# Mutating a minibinder against an SRPBCC domain-containing protein

The target is an SRPBCC domain-containing protein from Alphaproteobacteria.

Target sequence: MKTPNELSADTLSIETEIRIAAPPALVWPILTAFANYGDWNRYITSITGVAEAGANIVVRTRDTMSGHEMAQTVRIERLEPHLMHWVGMTVSPKQLRSDHFFELLPVAGDETVLLHREAFSGNLAAVVLAQYGEPMRTNFETFNECLKASAEAARGSSVRSVRS

Starting binder: SEERNARLSKLLDKADDAYNRLKAIGSPAEAEFSRILADFVYRYVLVPNLSGDLDEAMEKLKEELREVPKEDLGDVDFDD

Every structure and outcome here is a computed prediction, and none has been checked by experiment.

## L12V and S34F

L12, in the binder's first helix, rests against the target's V91 and L124. S34, in the second helix, only grazes the target's V127.

Predicted affinity falls sharply, and the starting binder remains the working design. The mutant cannot be placed reliably on the target. Valine may be too short for the hydrophobic patch, or phenylalanine too bulky for serine's place.

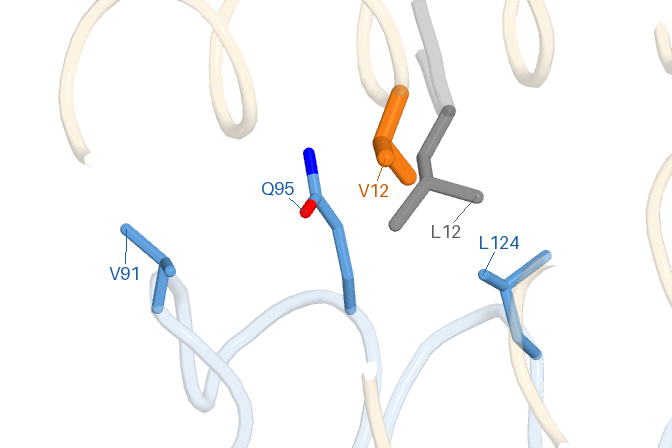
L12V near the target's V91, Q95 and L124, with the old side chain gray, the new one orange and target residues blue. Only one of the repeated predictions is pictured each time, with dashes for its possible hydrogen bonds; only those that persist from model to model count as bonds in the text.

## V47F and P48Q

Both positions lie in the loop after the binder's second helix. V47 touches the target's M70, and P48 makes a backbone hydrogen bond with the target's A71.

The modelled interface improves, and this mutant becomes the working design. F47 reaches both M70 and Q72 on the target, Q48 keeps the backbone bond, and the binder's Y42 now meets M70 too. The ring plausibly covers more of the target's strand, though removing proline could also help.

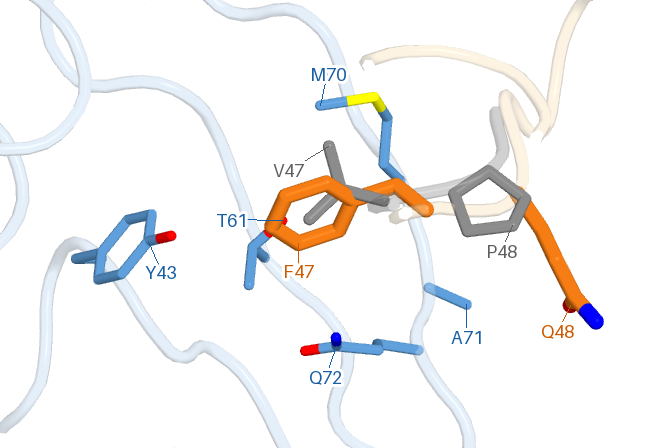
V47F and P48Q beside the target's M70, A71 and Q72.

## I36L and N49D

I36, in the second helix, has no lasting contact with the target. The loop residue N49 brushes the target's E69 and M70.

Predicted affinity holds level, so neither mutation is kept. L36 stays out of the interface. D49 hydrogen-bonds to the target's H68 and leans on M70, but the binder's R43 loses its own bond to H68, so the changes may cancel.

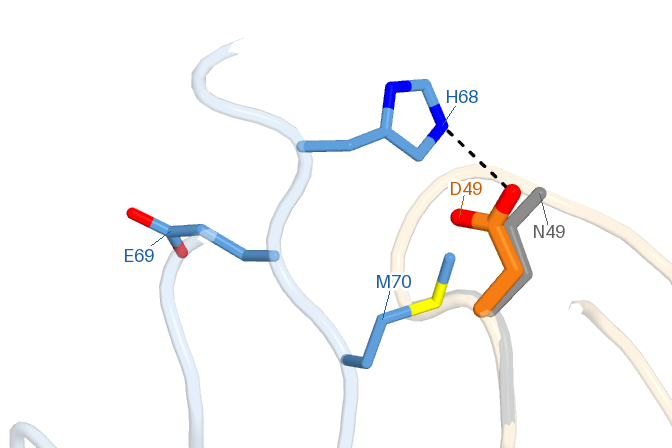
N49D with the target's H68, E69 and M70.

## N49D and P69A

N49D returns, again replacing a light touch on the target's E69 and M70. The binder's P69, in its third helix, makes no steady contact.

The pair is predicted to stabilize the complex, and both mutations join the working design. The contacts do not explain why: D49 only skims the target's H68, E69 and M70, A69 remains uninvolved, and the binder's D16 slips off the target's L124. Since N49D brought no gain alongside I36L, alanine may help by suiting a helix better than proline, but it is not tested alone.

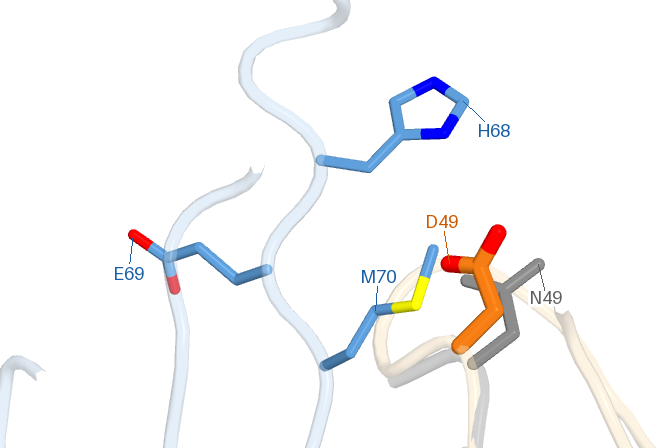
N49D alongside the target's H68, E69 and M70.

## N5Q and D16Q

In the first helix, N5 lies just within reach of the target's T90, and D16 hydrogen-bonds to the target's N123.

The modelled interface is about as good as before, and the working design stands. Q5 grazes the target's T90 and V91, while Q16 rests against N123 without the hydrogen bond, which suggests that bond is dispensable.

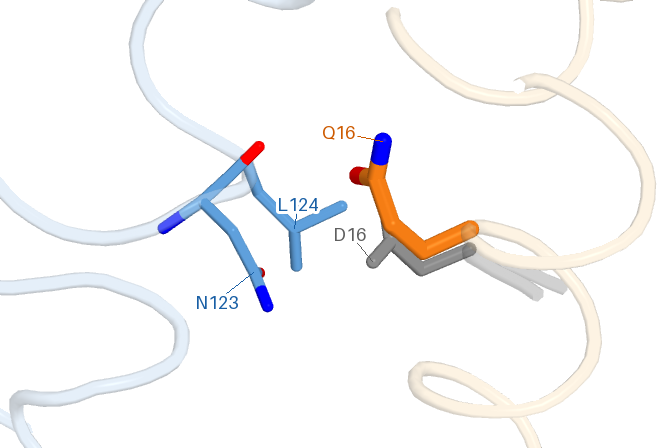
D16Q near the target's N123 and L124.

## D39L and V45M

In the second helix, D39 hydrogen-bonds to the target's Y132. V45 sits against the target's V91, its backbone bonded to T90.

The modelled interface deteriorates badly, and the mutant is dropped. L39 hardly reaches Y132. M45 loses the backbone bond and makes only glancing contacts around the target's T90, L96 and L124, while the binder's L12 leaves V91. Methionine may be too long for this spot, although D39L could share the blame.

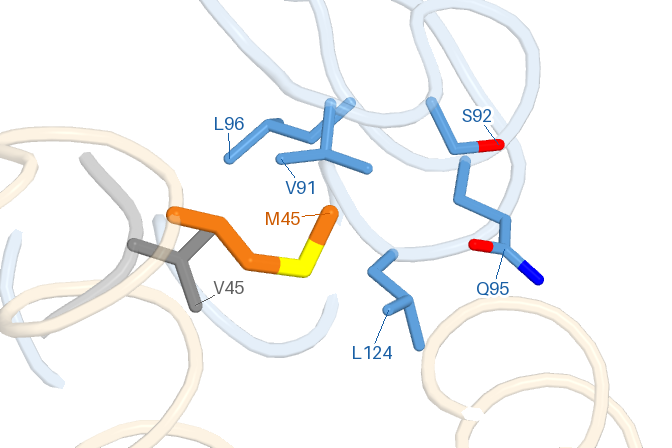
V45M among the target's V91, S92, Q95, L96 and L124.

## S9D and F47G

S9, in the first helix, hydrogen-bonds to the target's Q95, with the backbone taking part as well. F47 covers the target's M70 and Q72.

Predicted affinity falls, so both mutations are discarded. D9 keeps a bond to Q95 but loses the backbone one, and G47 scarcely meets the strand. The binder's V45 lets go of the target's T90 and V91, though its D13 gains a salt bridge to the target's K94. Losing the ring and loosening the loop is a plausible cause, but S9D may contribute.

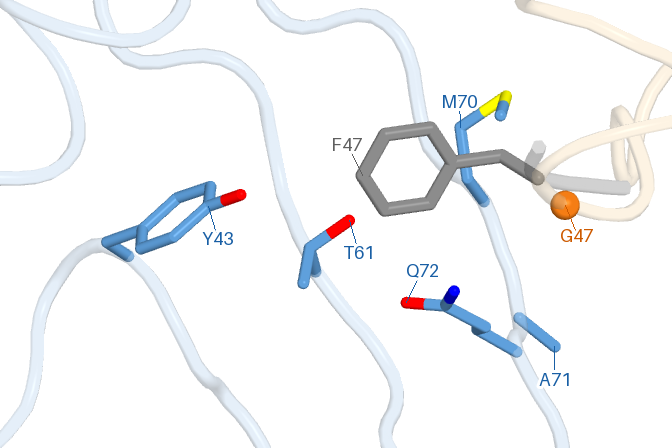
F47G facing the target's M70, A71 and Q72.

## L8M and D39I

L8, in the first helix, lies against the target's V91, and D39 has its hydrogen bond to the target's Y132.

There is little change in predicted affinity, and neither is adopted. M8 only brushes the target's T90 and V91, and the binder's L12 loses V91. I39 settles against Y132, so nonpolar contact can apparently replace the bond. That points, tentatively, to V45M as the greater problem in the D39L mutant.

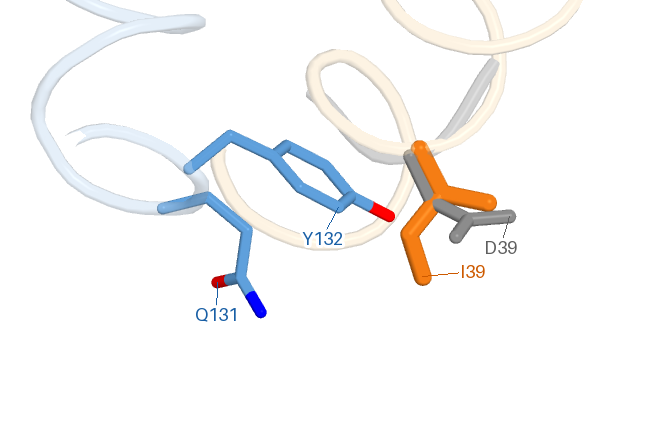
D39I beside the target's Q131 and Y132.

## L37M and F47Y

L37, in the second helix, touches the target's V127, while F47 lies over the target's M70 and Q72.

The modelled interface neither gains nor loses, leaving the working design as it is. Both replacements preserve the old contacts, and Y47 adds a hydrogen bond to the target's Y43. That bond may merely repay the cost of taking the hydroxyl out of water.

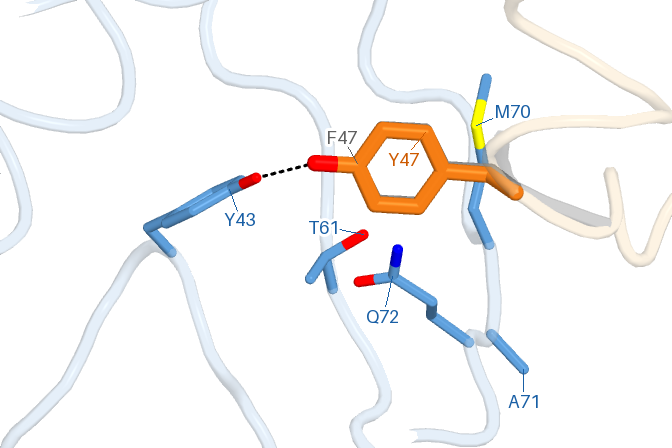
F47Y with the target's Y43, M70 and Q72.

## N5D and D16S

The binder's N5 has only a faint contact with the target's T90, and D16 bonds to the target's N123.

Predicted affinity stays about the same, and the pair is set aside. D5 meets the target's V91, while S16 just skims N123 and L124. The binder's L12 and V45 lose V91, and V45 trades its backbone bond to T90 for packing. This region seems able to rearrange at little cost.

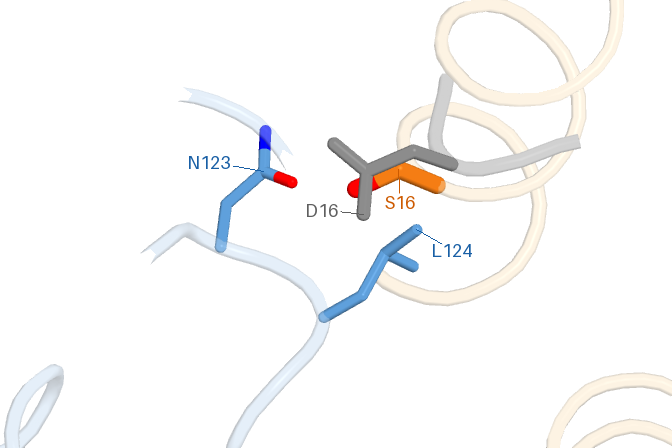
D16S near the target's N123 and L124.

## V41L and Y42F

In the second helix, V41 contacts the target's V128, and Y42 nestles among the target's M70, Y132 and M136.

The complex is predicted to be about equally stable, so nothing carries forward. L41 shifts to the target's Q95, L96 and L124, while F42 keeps tyrosine's partners and adds V128. The binder's S9 loses its bonds to Q95, perhaps offset by a backbone bond from L12 to Q95 and a salt bridge from D16 to the target's K94.

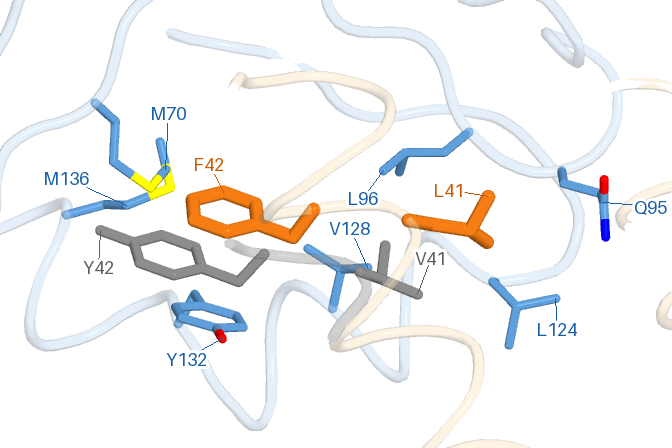
V41L and Y42F amid the target's M70, L96, L124, V128, Y132 and M136.

## D16E and Y42F

Here Y42F is paired with a longer acid at position 16. D16 bonds to the target's N123, and Y42 touches the target's M70, Y132 and M136.

Predicted affinity is essentially unmoved, and the working design stays. E16 touches N123 without bonding, and F42 retains the same neighbors, suggesting that the ring matters more than its hydroxyl.

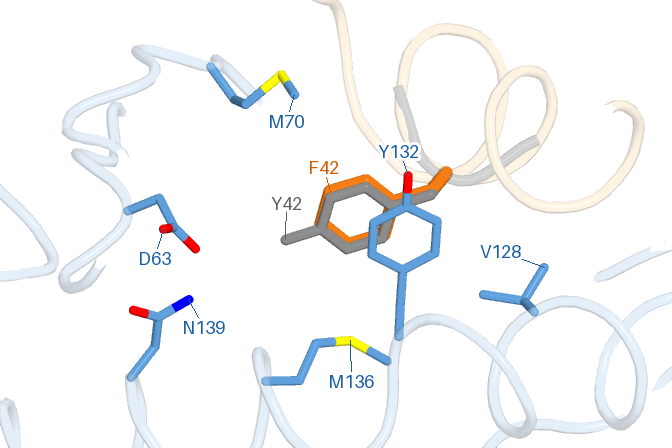
Y42F surrounded by the target's M70, Y132 and M136.

## V41F and L50F

V41 rests on the target's V128. L50, in the loop, lies along the target's E69, M70 and A71 and makes a backbone hydrogen bond with E69.

These mutations are predicted to destabilize the complex severely and are rejected. F41 moves to the target's S92, Q95, L96 and L124, and the binder's S9 loses its bonds to Q95. F50 touches the target's R60 and A71 but gives up M70 and the bond to E69. V41L caused a similar shift without penalty, so the greater bulk at 41 or the disturbed loop may be responsible.

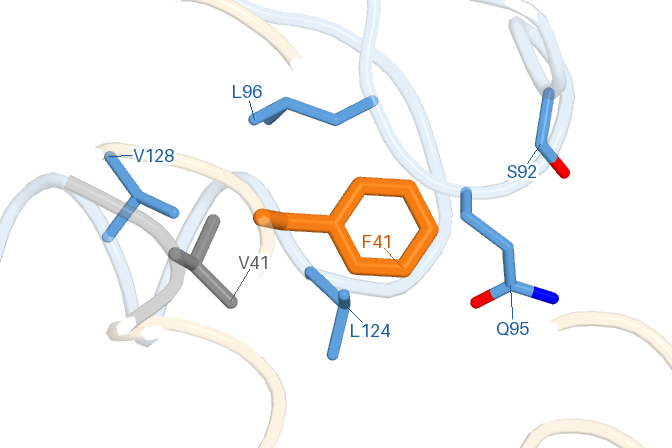
V41F near the target's S92, Q95, L96, L124 and V128.

## L8M and Y42F

This mutant combines changes in both interface helices, where L8 meets the target's V91 and Y42 meets the target's M70, Y132 and M136.

The modelled interface comes out much the same, and neither is retained. F42 preserves its contacts, while M8 and L12 in the binder loosen their hold on V91, apparently a tolerable loss.

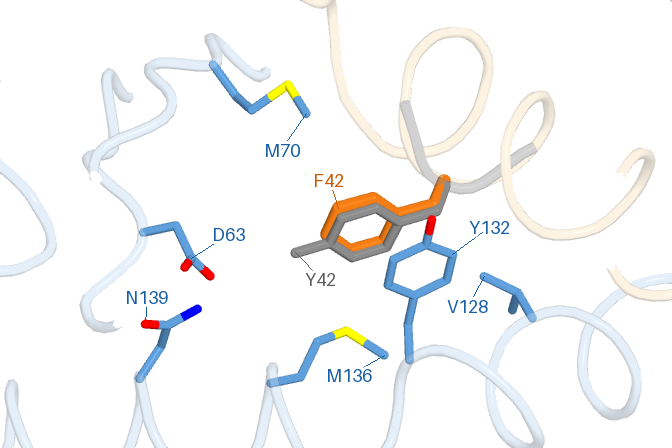
Y42F with the target's M70, Y132 and M136.

## L8Q and R35Q

L8 leans on the target's V91, and R35, in the second helix, lightly touches the target's Q131.

Predicted affinity shows no real change, so the working design is kept. Q8 still reaches V91, and Q35 sits more firmly against Q131. Position 8 seems not to need a fully nonpolar side chain.

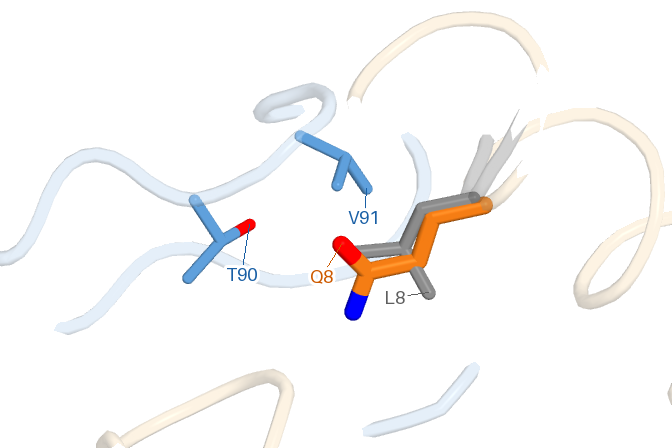
L8Q next to the target's T90 and V91.

## K10R and Q48V

K10, in the first helix, has no regular partner on the target. Q48 pairs its backbone with the target's A71.

The modelled interface holds steady, and both are left behind. R10 finds no partner either, and V48 keeps the backbone bond. Proline, glutamine and valine all make that bond, so the side chain is probably secondary.

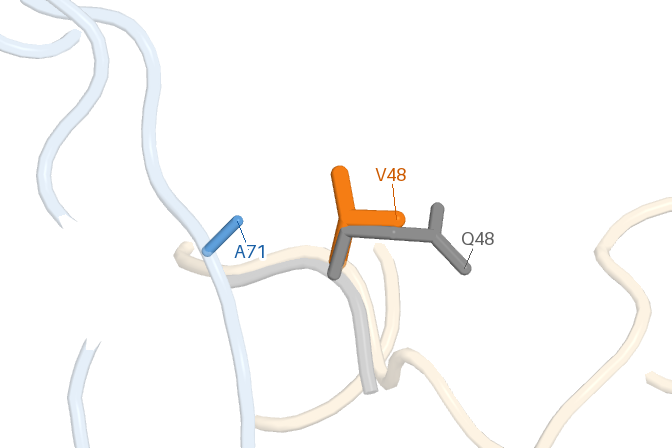
Q48V opposite the target's A71.

## N5S and L46I

N5 grazes the target's T90. L46, at the end of the second helix, fits against the target's L96 and F120, with a backbone bond to Q72.

Predicted affinity is again similar, and the mutant is not adopted. S5 leaves the interface, while I46 keeps leucine's contacts and adds the target's V128. Either isomer appears to suit this hydrophobic patch.

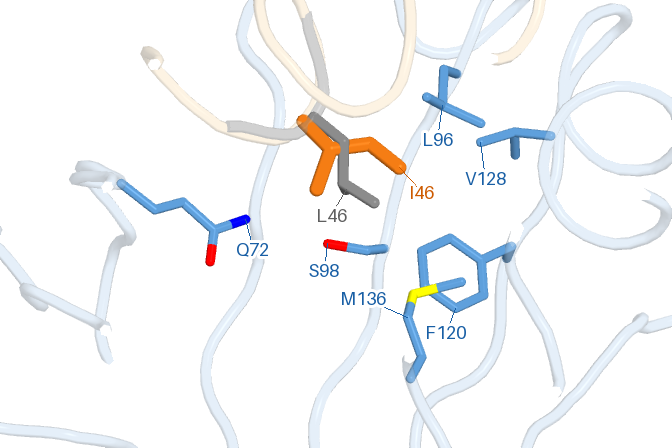
L46I among the target's Q72, L96, F120 and V128.

## What this target wants from a binder

The best design carries V47F, P48Q, N49D and P69A. Its interface is modelled with confidence, and its predicted affinity exceeds that of the starting binder.

Final binder: SEERNARLSKLLDKADDAYNRLKAIGSPAEAEFSRILADFVYRYVLFQDLSGDLDEAMEKLKEELREVAKEDLGDVDFDD

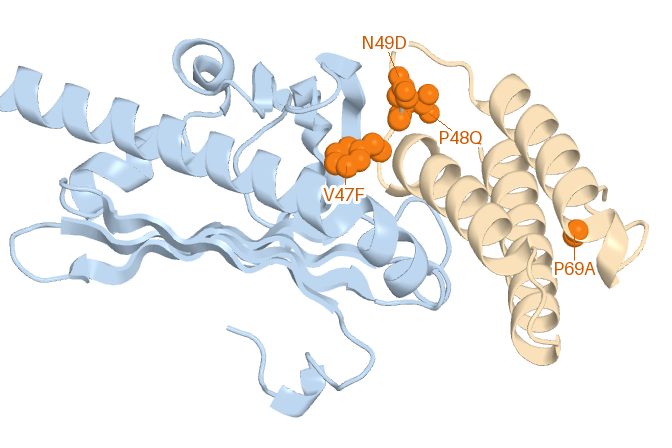
The final complex, with the target pale blue, the binder pale orange and the mutated side chains shown as orange spheres.

The predictions favor a largely hydrophobic interface built from two helices and a loop. On the helices, keep leucine at 12 for the target's V91 and L124, valine at 45 for V91, and leucine or isoleucine at 46 for L96 and F120. Position 41 suits valine or leucine, and 42 suits an aromatic ring facing the target's M70, Y132 and M136. The binder's Y19, L37 and A38 cover the target's V127, while its S9 and D13 bond to Q95.

In the loop, the predictions favor phenylalanine or tyrosine at 47, leucine at 50, and backbone bonds from 48 and 50 to the target's A71 and E69. Binder positions 5, 8, 16 and 39 are more forgiving, and extra hydrogen bonds do not reliably help.

Be wary of shrinking 12 or 47, lengthening 45, or placing phenylalanine at 34, 41 or 50. Each appears in a mutant with lower predicted affinity, though always alongside another mutation, so the individual blame remains uncertain.